The binder covers a surface of a bacterial nucleotidyltransferase family protein that runs from a hydrophobic patch, along an exposed strand edge, to a group of charged and polar side chains.

Target sequence: MQLRALYPDFREFLRLLNENGAEYLLIGGYAVGYYGYVRATADMDVWVSTSAENAERVRQALAQFGFAADASQIRFEPGDIYRLGVPPYRLEIVTEIDGVEFAECYARRVMVEVDGLAIPVIDLLSLRKNKLASGRPKDLADLAALPEPDDS

Starting minibinder, 85 residues: RYLVSLEAELLERVSEHHRRFRVRFRDSEGEVHEVEVTVLVFDGGRLSDEMAERLAREEVEDFADRILNGPAGRRIRRIYVLAFL

Structure prediction before any mutation:
């Protein structure tokens, strides 16, 4: 199983997250593509911890990426959504997803290398829980396309 | 439920890189919803009011389904658009 190639600006942002020690998980369509059915997606979804220390590390990555003037005003509060880029390609940063908790999923993270970059991906069990809890038709379709967890 | 109409109001010109908007929109059941959109551009860029409003409107249009039909216990209050080219 393999992640699809990253759009260069998104790869650079993930590199900066890694360089600053930020805790995050690759989720959504890219994670579905890693475990199961590869499908077209323009967006990349990244789930971040909202601890004060991690929020600061994410802000530092954003500042280094090119938002130095305004990164300090980004608060990572509940109900906030962060969209990096312009149409048609966006990286979305989220602070919570349905059915799972960040700390537990992060402990179970699957490390995947793509283009020389080590990326933490949500584990299959947690991804399945998330899709079931979200419950929209497309989430259930994704769930149906994911493999069953391996008990061995 | 789906978005029927949308209006954006500039709340603040924070800098040449940074605008804040209130976006109100009406859904197919007649309910009015509100979200704040903060538009930031890449360092060294310049953001006109017109470009920022266009980005804010487009982002809410793109996001409307999640706002209207997402999990009942989760509300989206603010969207940050971090624009770069």
């Amino acid at each position: 199983m393999q992640l699809r190639a990253l759009y260069p600006d998104f790869r650079e942002f993930l590199r900066l997250l890694n360089e600053n020690g930020a805790e995050y998980l690759l989720i959504g369509g890219y994670a579905v593509g890693y475990y199961g059915y590869v499908r077209a997606t323009a967006d990349m979804d990244v789930w971040v911890s909202t601890s004060a220390e991690n929020a600061e590390r994410v802000r530092q990555a954003l500042a280094q990426f090119g938002f130095a003037a305004d990164a300090s005003q980004i608060r990572f509060e509940p109900g906030d959504i962060y969209r990096l880029g312009v149409p048609p390609y966006r990286l979305e940063i989220v602070t919570e997803i349905d059915g799972v908790e960040f700390a537990e999923c992060y402990a179970r993270r699957v490390m995947v290398e793509v283009d020389g970059l080590a990326i933490p991906v949500i584990d299959l069990l947690s991804l399945r829980k998330n899709k079931l809890a979200s419950g929209r038709p497309k989430d259930l379709a994704d769930l149906a396309a994911l493999p069953e967890p391996d008990d061995s | 439920r789906y978005l029927v109409s949308l209006e954006a109001e500039l709340l603040e010109r924070v800098s040449e890189h940074h605008r804040r908007f209130r976006v109100r929109f009406r859904d197919s059941e007649g309910e009015v919803h509100e979200v704040e959109v903060t538009v930031l551009v890449f360092d060294g860029g310049r953001l006109s009011d017109e470009m920022a409003e266009r980005l804010a409107r487009e982002e809410v249009e793109d996001f409307a389904d999640r706002i209207l039909n997402g999990p009942a216990g989760r509300r989206i209050r603010r969207i940050y658009v971090l624009a770069f080219l």

All structures and changes in binding here are computed, not measured. Each round modifies the template, meaning the best design so far, and only a variant that outranks it is carried forward.

## Round 1: H17R

The binder's loop residue H17 only grazes target A69 and D70. H17R is predicted to render the binder neither more nor less potent. The arginine forms a salt bridge with D70, perhaps too exposed to water to add much.

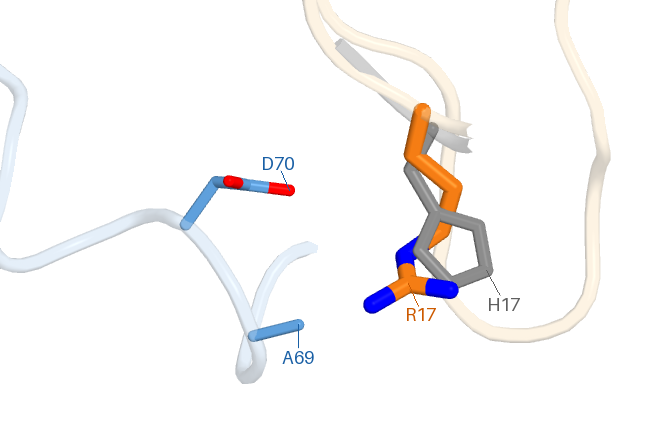
H17R beside target A69 and D70, with the old side chain gray, the new one orange and target residues blue. These views use one predicted model apiece and draw its polar contacts as dashes; a bond that most other predictions lack is treated as absent in the text.

## Round 2: D65T+R75W

D65, in the binder's first helix, pairs with target R136, while R75, in the second, brushes target G79. All told, the variant is modelled to bind no differently. T65 loses the salt bridge and W75 lies against target G79 and E96, so the effects may cancel or both be small.

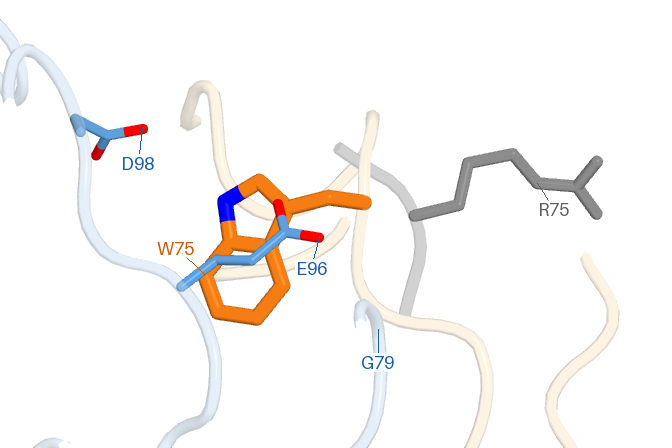
R75W with target G79, E96 and D98.

## Round 3: R77K

Binder loop residue R77 shares a backbone hydrogen bond with target G79. Predicted affinity following R77K is maintained. Lysine keeps that bond, which needs no particular side chain.

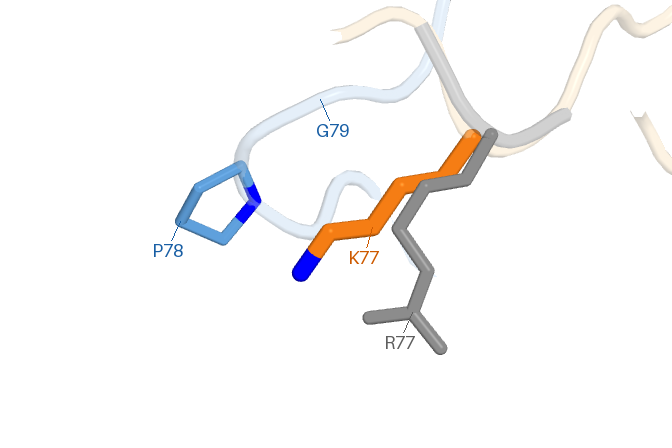
R77K near target P78 and G79.

## Round 4: S15V+R66Q

On the binder, strand residue S15 skims target D70, and helix residue R66 bridges to target E92 close to R83. Judged against the template, the pair confers greatly diminished predicted binding. The complex cannot be modelled reliably, so the new contacts are unknown. Losing the salt bridge is a plausible cause, but neither substitution is isolated.

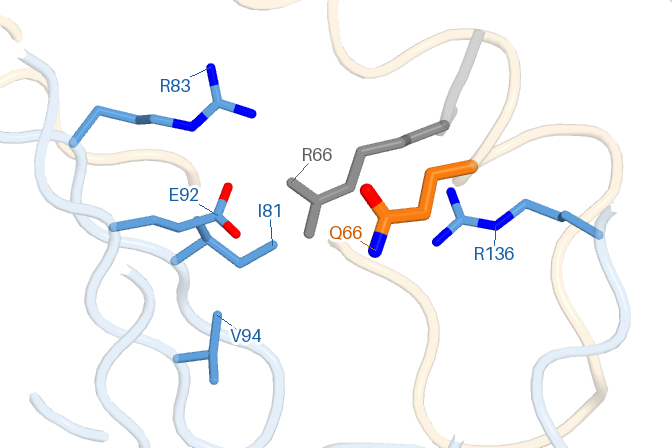
R66Q among target R83, E92 and R136.

## Round 5: H18Q+R75Q

H18, on the binder's second strand, rests on and hydrogen-bonds to target D70, while binder R75 hardly reaches G79. Against the template, this pair likely loses on predicted binding. Q18 bonds to target D70 and Q73, but binder L40 loses its packing against F67 and I74. Polar contacts may be poor compensation for that.

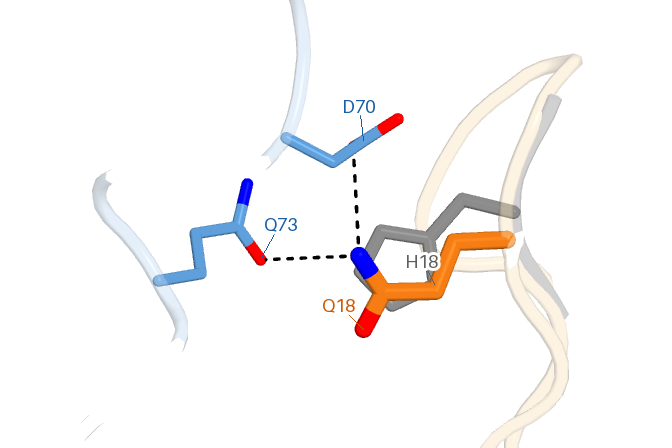
H18Q facing target D70 and Q73.

## Round 6: E59A+F63L

In the binder's first helix, E59 forms salt bridges with target R83 and R90, and F63 covers target I81 and R83. The pair renders the binder more potent in the prediction and becomes the template.

A59 gives up the bridges, L63 keeps the packing, and binder P71 and A72 now reach target S134, I97 and D98. Smaller side chains may let the helices settle better, though neither substitution can take sole credit.

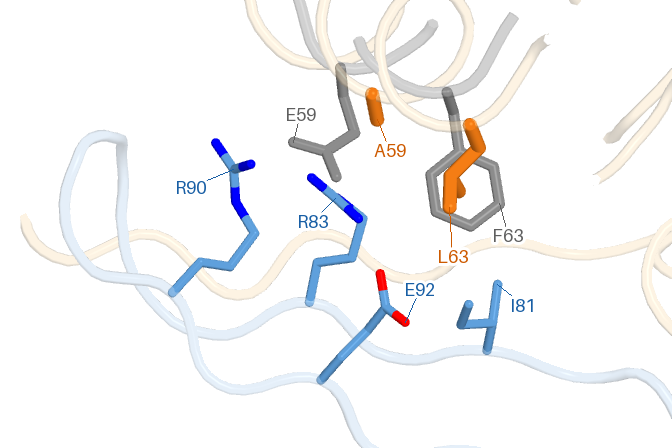
E59A+F63L with target I81, R83, R90 and E92.

## Round 7: D43S+L63H

Binder D43 nestles against the target's G66 to A69 loop, hydrogen-bonding to its backbone, and L63 sits on target I81 and R83. Overall, the variant is expected to bind more weakly. S43 holds only G66, while H63 bonds to target E92 and binder R66 loses its bridge there. Either disturbance could be responsible.

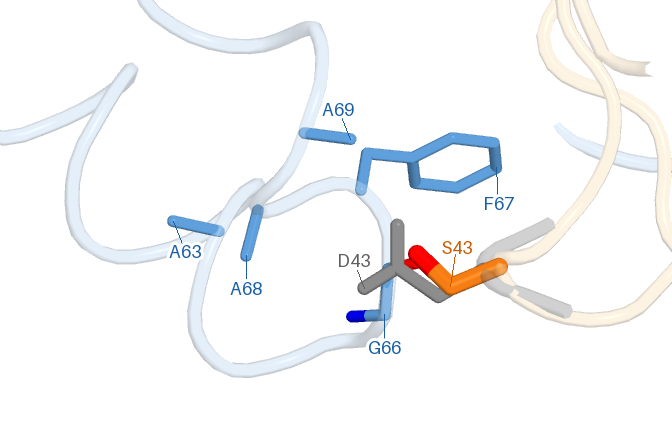
D43S beside target G66, F67, A68 and A69.

## Round 8: I76Y+R78H

Binder loop residue I76 touches target I81, and R78, on the fourth strand, pairs with target E77 and D80. Computed affinity decreases relative to the template. Y76 still meets I81, but H78 retains only a backbone bond, and binder A72 leaves target I97 and D98. Lost charge, added bulk or both may be the cause.

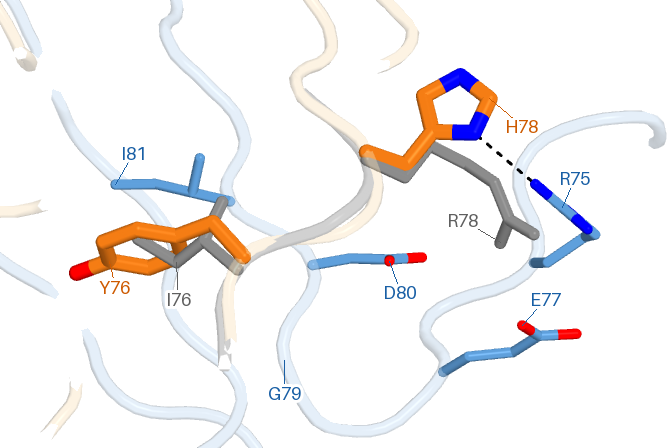
I76Y+R78H with target E77, D80 and I81.

## Round 9: G70T

G70, between the binder's helices, makes only glancing contact with target R136. Judged against the template, G70T confers improved predicted binding and is carried forward. Threonine fits against target S134 and R136, probably filling space that glycine leaves empty, although binder P71 gives up S134.

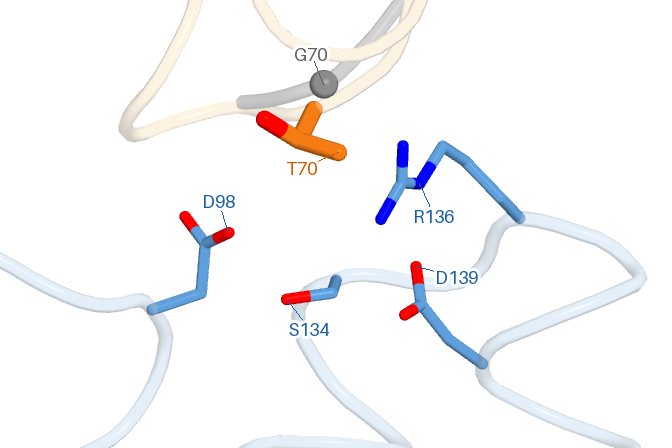
G70T among target D98, S134, R136 and D139.

## Round 10: L40F

L40, on the binder's third strand, lies against target D70 and I74. L40F likely ties with the template on modelled binding. The ring touches the same residues, so its extra size apparently buys nothing.

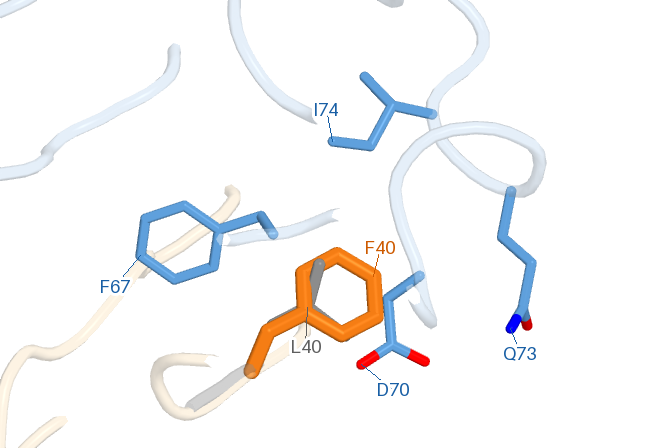
L40F with target F67, D70, Q73 and I74.

## Round 11: V14Q+I79W

Both are binder strand positions: V14 grazes target Q73, and I79 contacts target I81. The pair is predicted to render the binder far less potent. Q14 stays peripheral, while W79 extends to target R83, which binder L63 no longer covers. Crowding by tryptophan seems likely, though V14Q could also unsettle the binder's sheet.

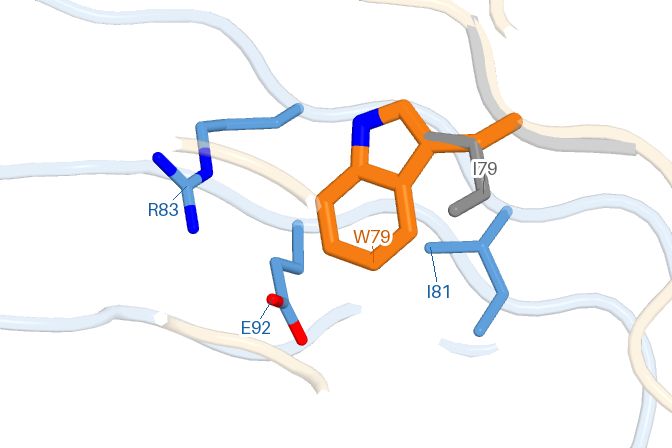
I79W near target I81, R83 and E92.

## Round 12: L63Y+T70G

Binder L63 rests on target I81 and R83, and T70 on target S134 and R136. All told, the variant binds more weakly in the model. Y63 keeps its packing and adds a hydrogen bond to target E92, but G70 has no lasting contact. Undoing round 9 could explain the drop without any penalty from tyrosine.

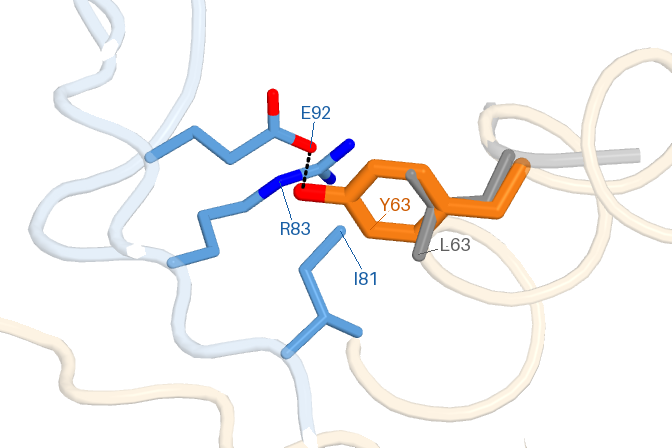
L63Y against target I81, R83 and E92.

## Round 13: H33Y+D65E

Binder strand residue H33 has no stable target contact, and D65 pairs with target R136. With the template as reference, predicted affinity holds level. Y33 remains unengaged and E65 keeps the salt bridge, suggesting either acid serves.

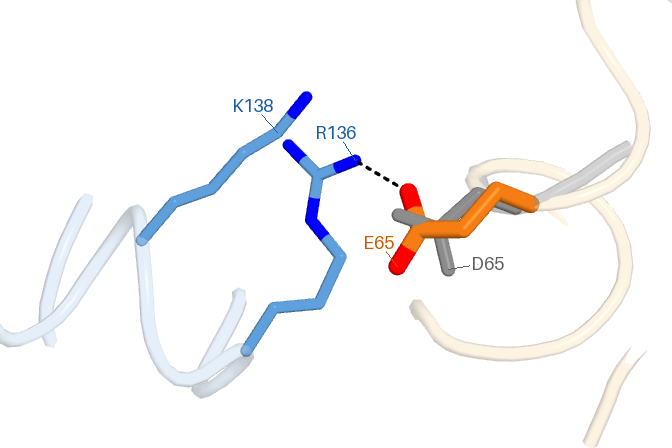
D65E beside target R136 and K138.

## Round 14: F25L+F42A

Binder strand residue F25 is outside the interface, while loop residue F42 leans on target G66 and F67. The pair confers improved computed binding and becomes the template. A42 still touches F67 and nothing new forms, so the contacts don't explain the gain or show which substitution matters.

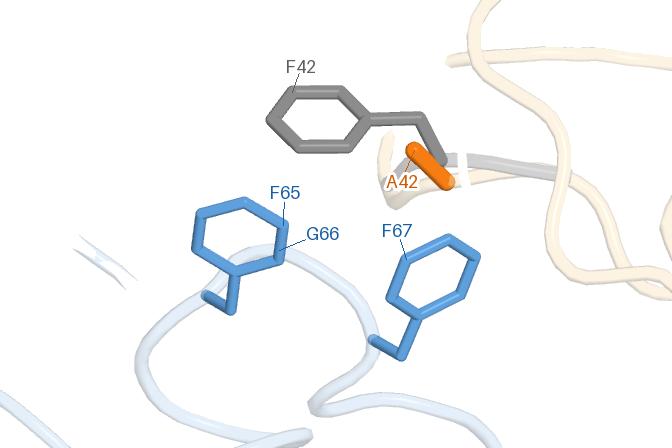
F42A with target F65, G66 and F67.

## Round 15: L63R+D65E

Binder L63 covers target I81 and R83, and D65 bridges to target R136. Against the template, the pair likely loses heavily on predicted binding. R63 pairs with target E92 but leaves R83, and E65 touches R136 without a salt bridge. Since D65E is tolerated in round 13, suspicion falls on burying a positive charge near R83.

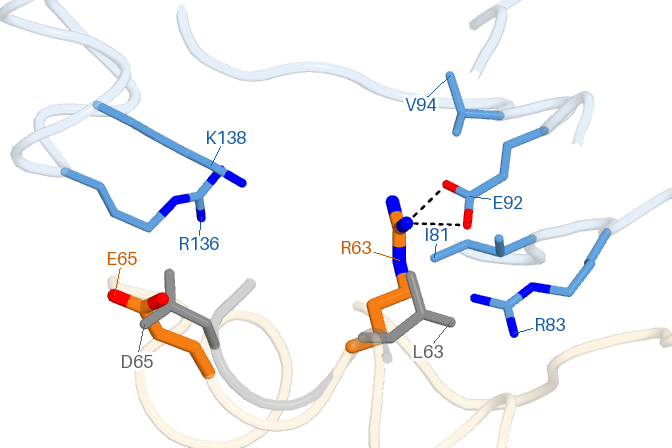
L63R+D65E among target I81, R83, E92 and R136.

## Round 16: S48T+D65E

Binder loop residue S48 has no regular target partner, while D65 has R136. These substitutions leave the binder's expected potency about the same. T48 stays out of contact and E65 keeps the bridge, which further implicates L63R in round 15.

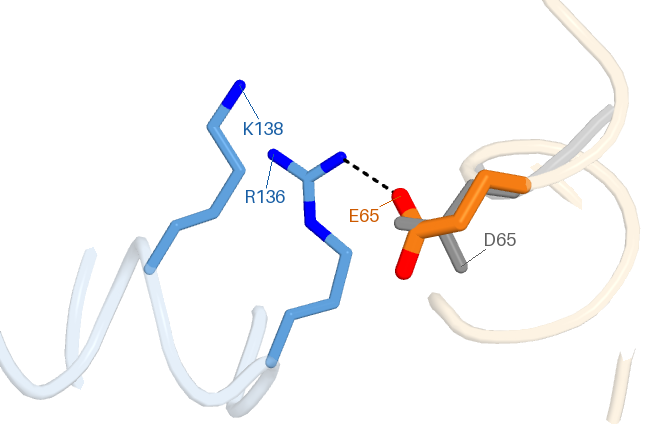
D65E facing target R136 and K138.

## Round 17: L82Y

L82, on the binder's fourth strand, tucks among target L62, F67 and L84. On balance, the L82Y variant is predicted to bind far more weakly. The tyrosine leaves L62 for target I74 and Y82, while binder L40 and Y80 lose I74. The patch probably cannot take a larger, polar-tipped ring without displacing its neighbours.

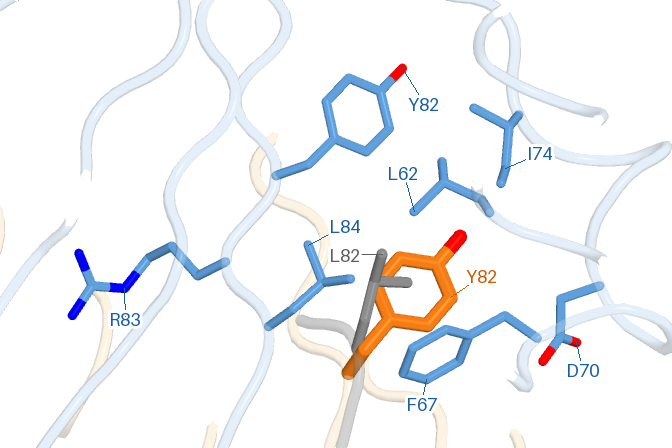
L82Y among target L62, F67, I74, Y82 and L84.

## What this target wants

The best design carries F25L+F42A+E59A+F63L+G70T and ranks far above the start in predicted binding.

Final sequence: RYLVSLEAELLERVSEHHRRFRVRLRDSEGEVHEVEVTVLVADGGRLSDEMAERLAREAVEDLADRILNTPAGRRIRRIYVLAFL

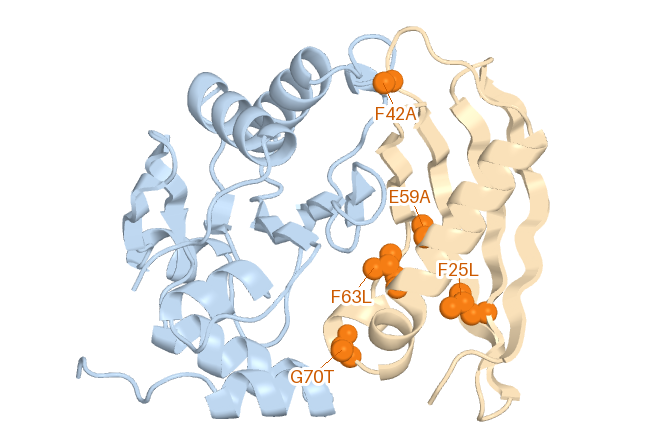
The final complex, with the target pale blue, the binder pale orange and side chains that differ from the start as orange spheres.

The predictions favor a binder strand that pairs with the backbone of target I81 and R83, with I79 and Y80 packing alongside and leucine at binder position 82 filling the hydrophobic patch. In and between the binder's helices, they favor a compact hydrophobic residue at 63 and threonine over glycine at 70. Alanine suffices at 42 and 59.

Binder H18, D43, R66 and R78 look worth keeping, although each is changed only alongside another substitution. Positions 17, 40, 65 and 77 appear more forgiving. The things to avoid are tyrosine at 82 and, probably, tryptophan at 79 and arginine at 63. On this surface, good fit appears to count for more than an extra salt bridge.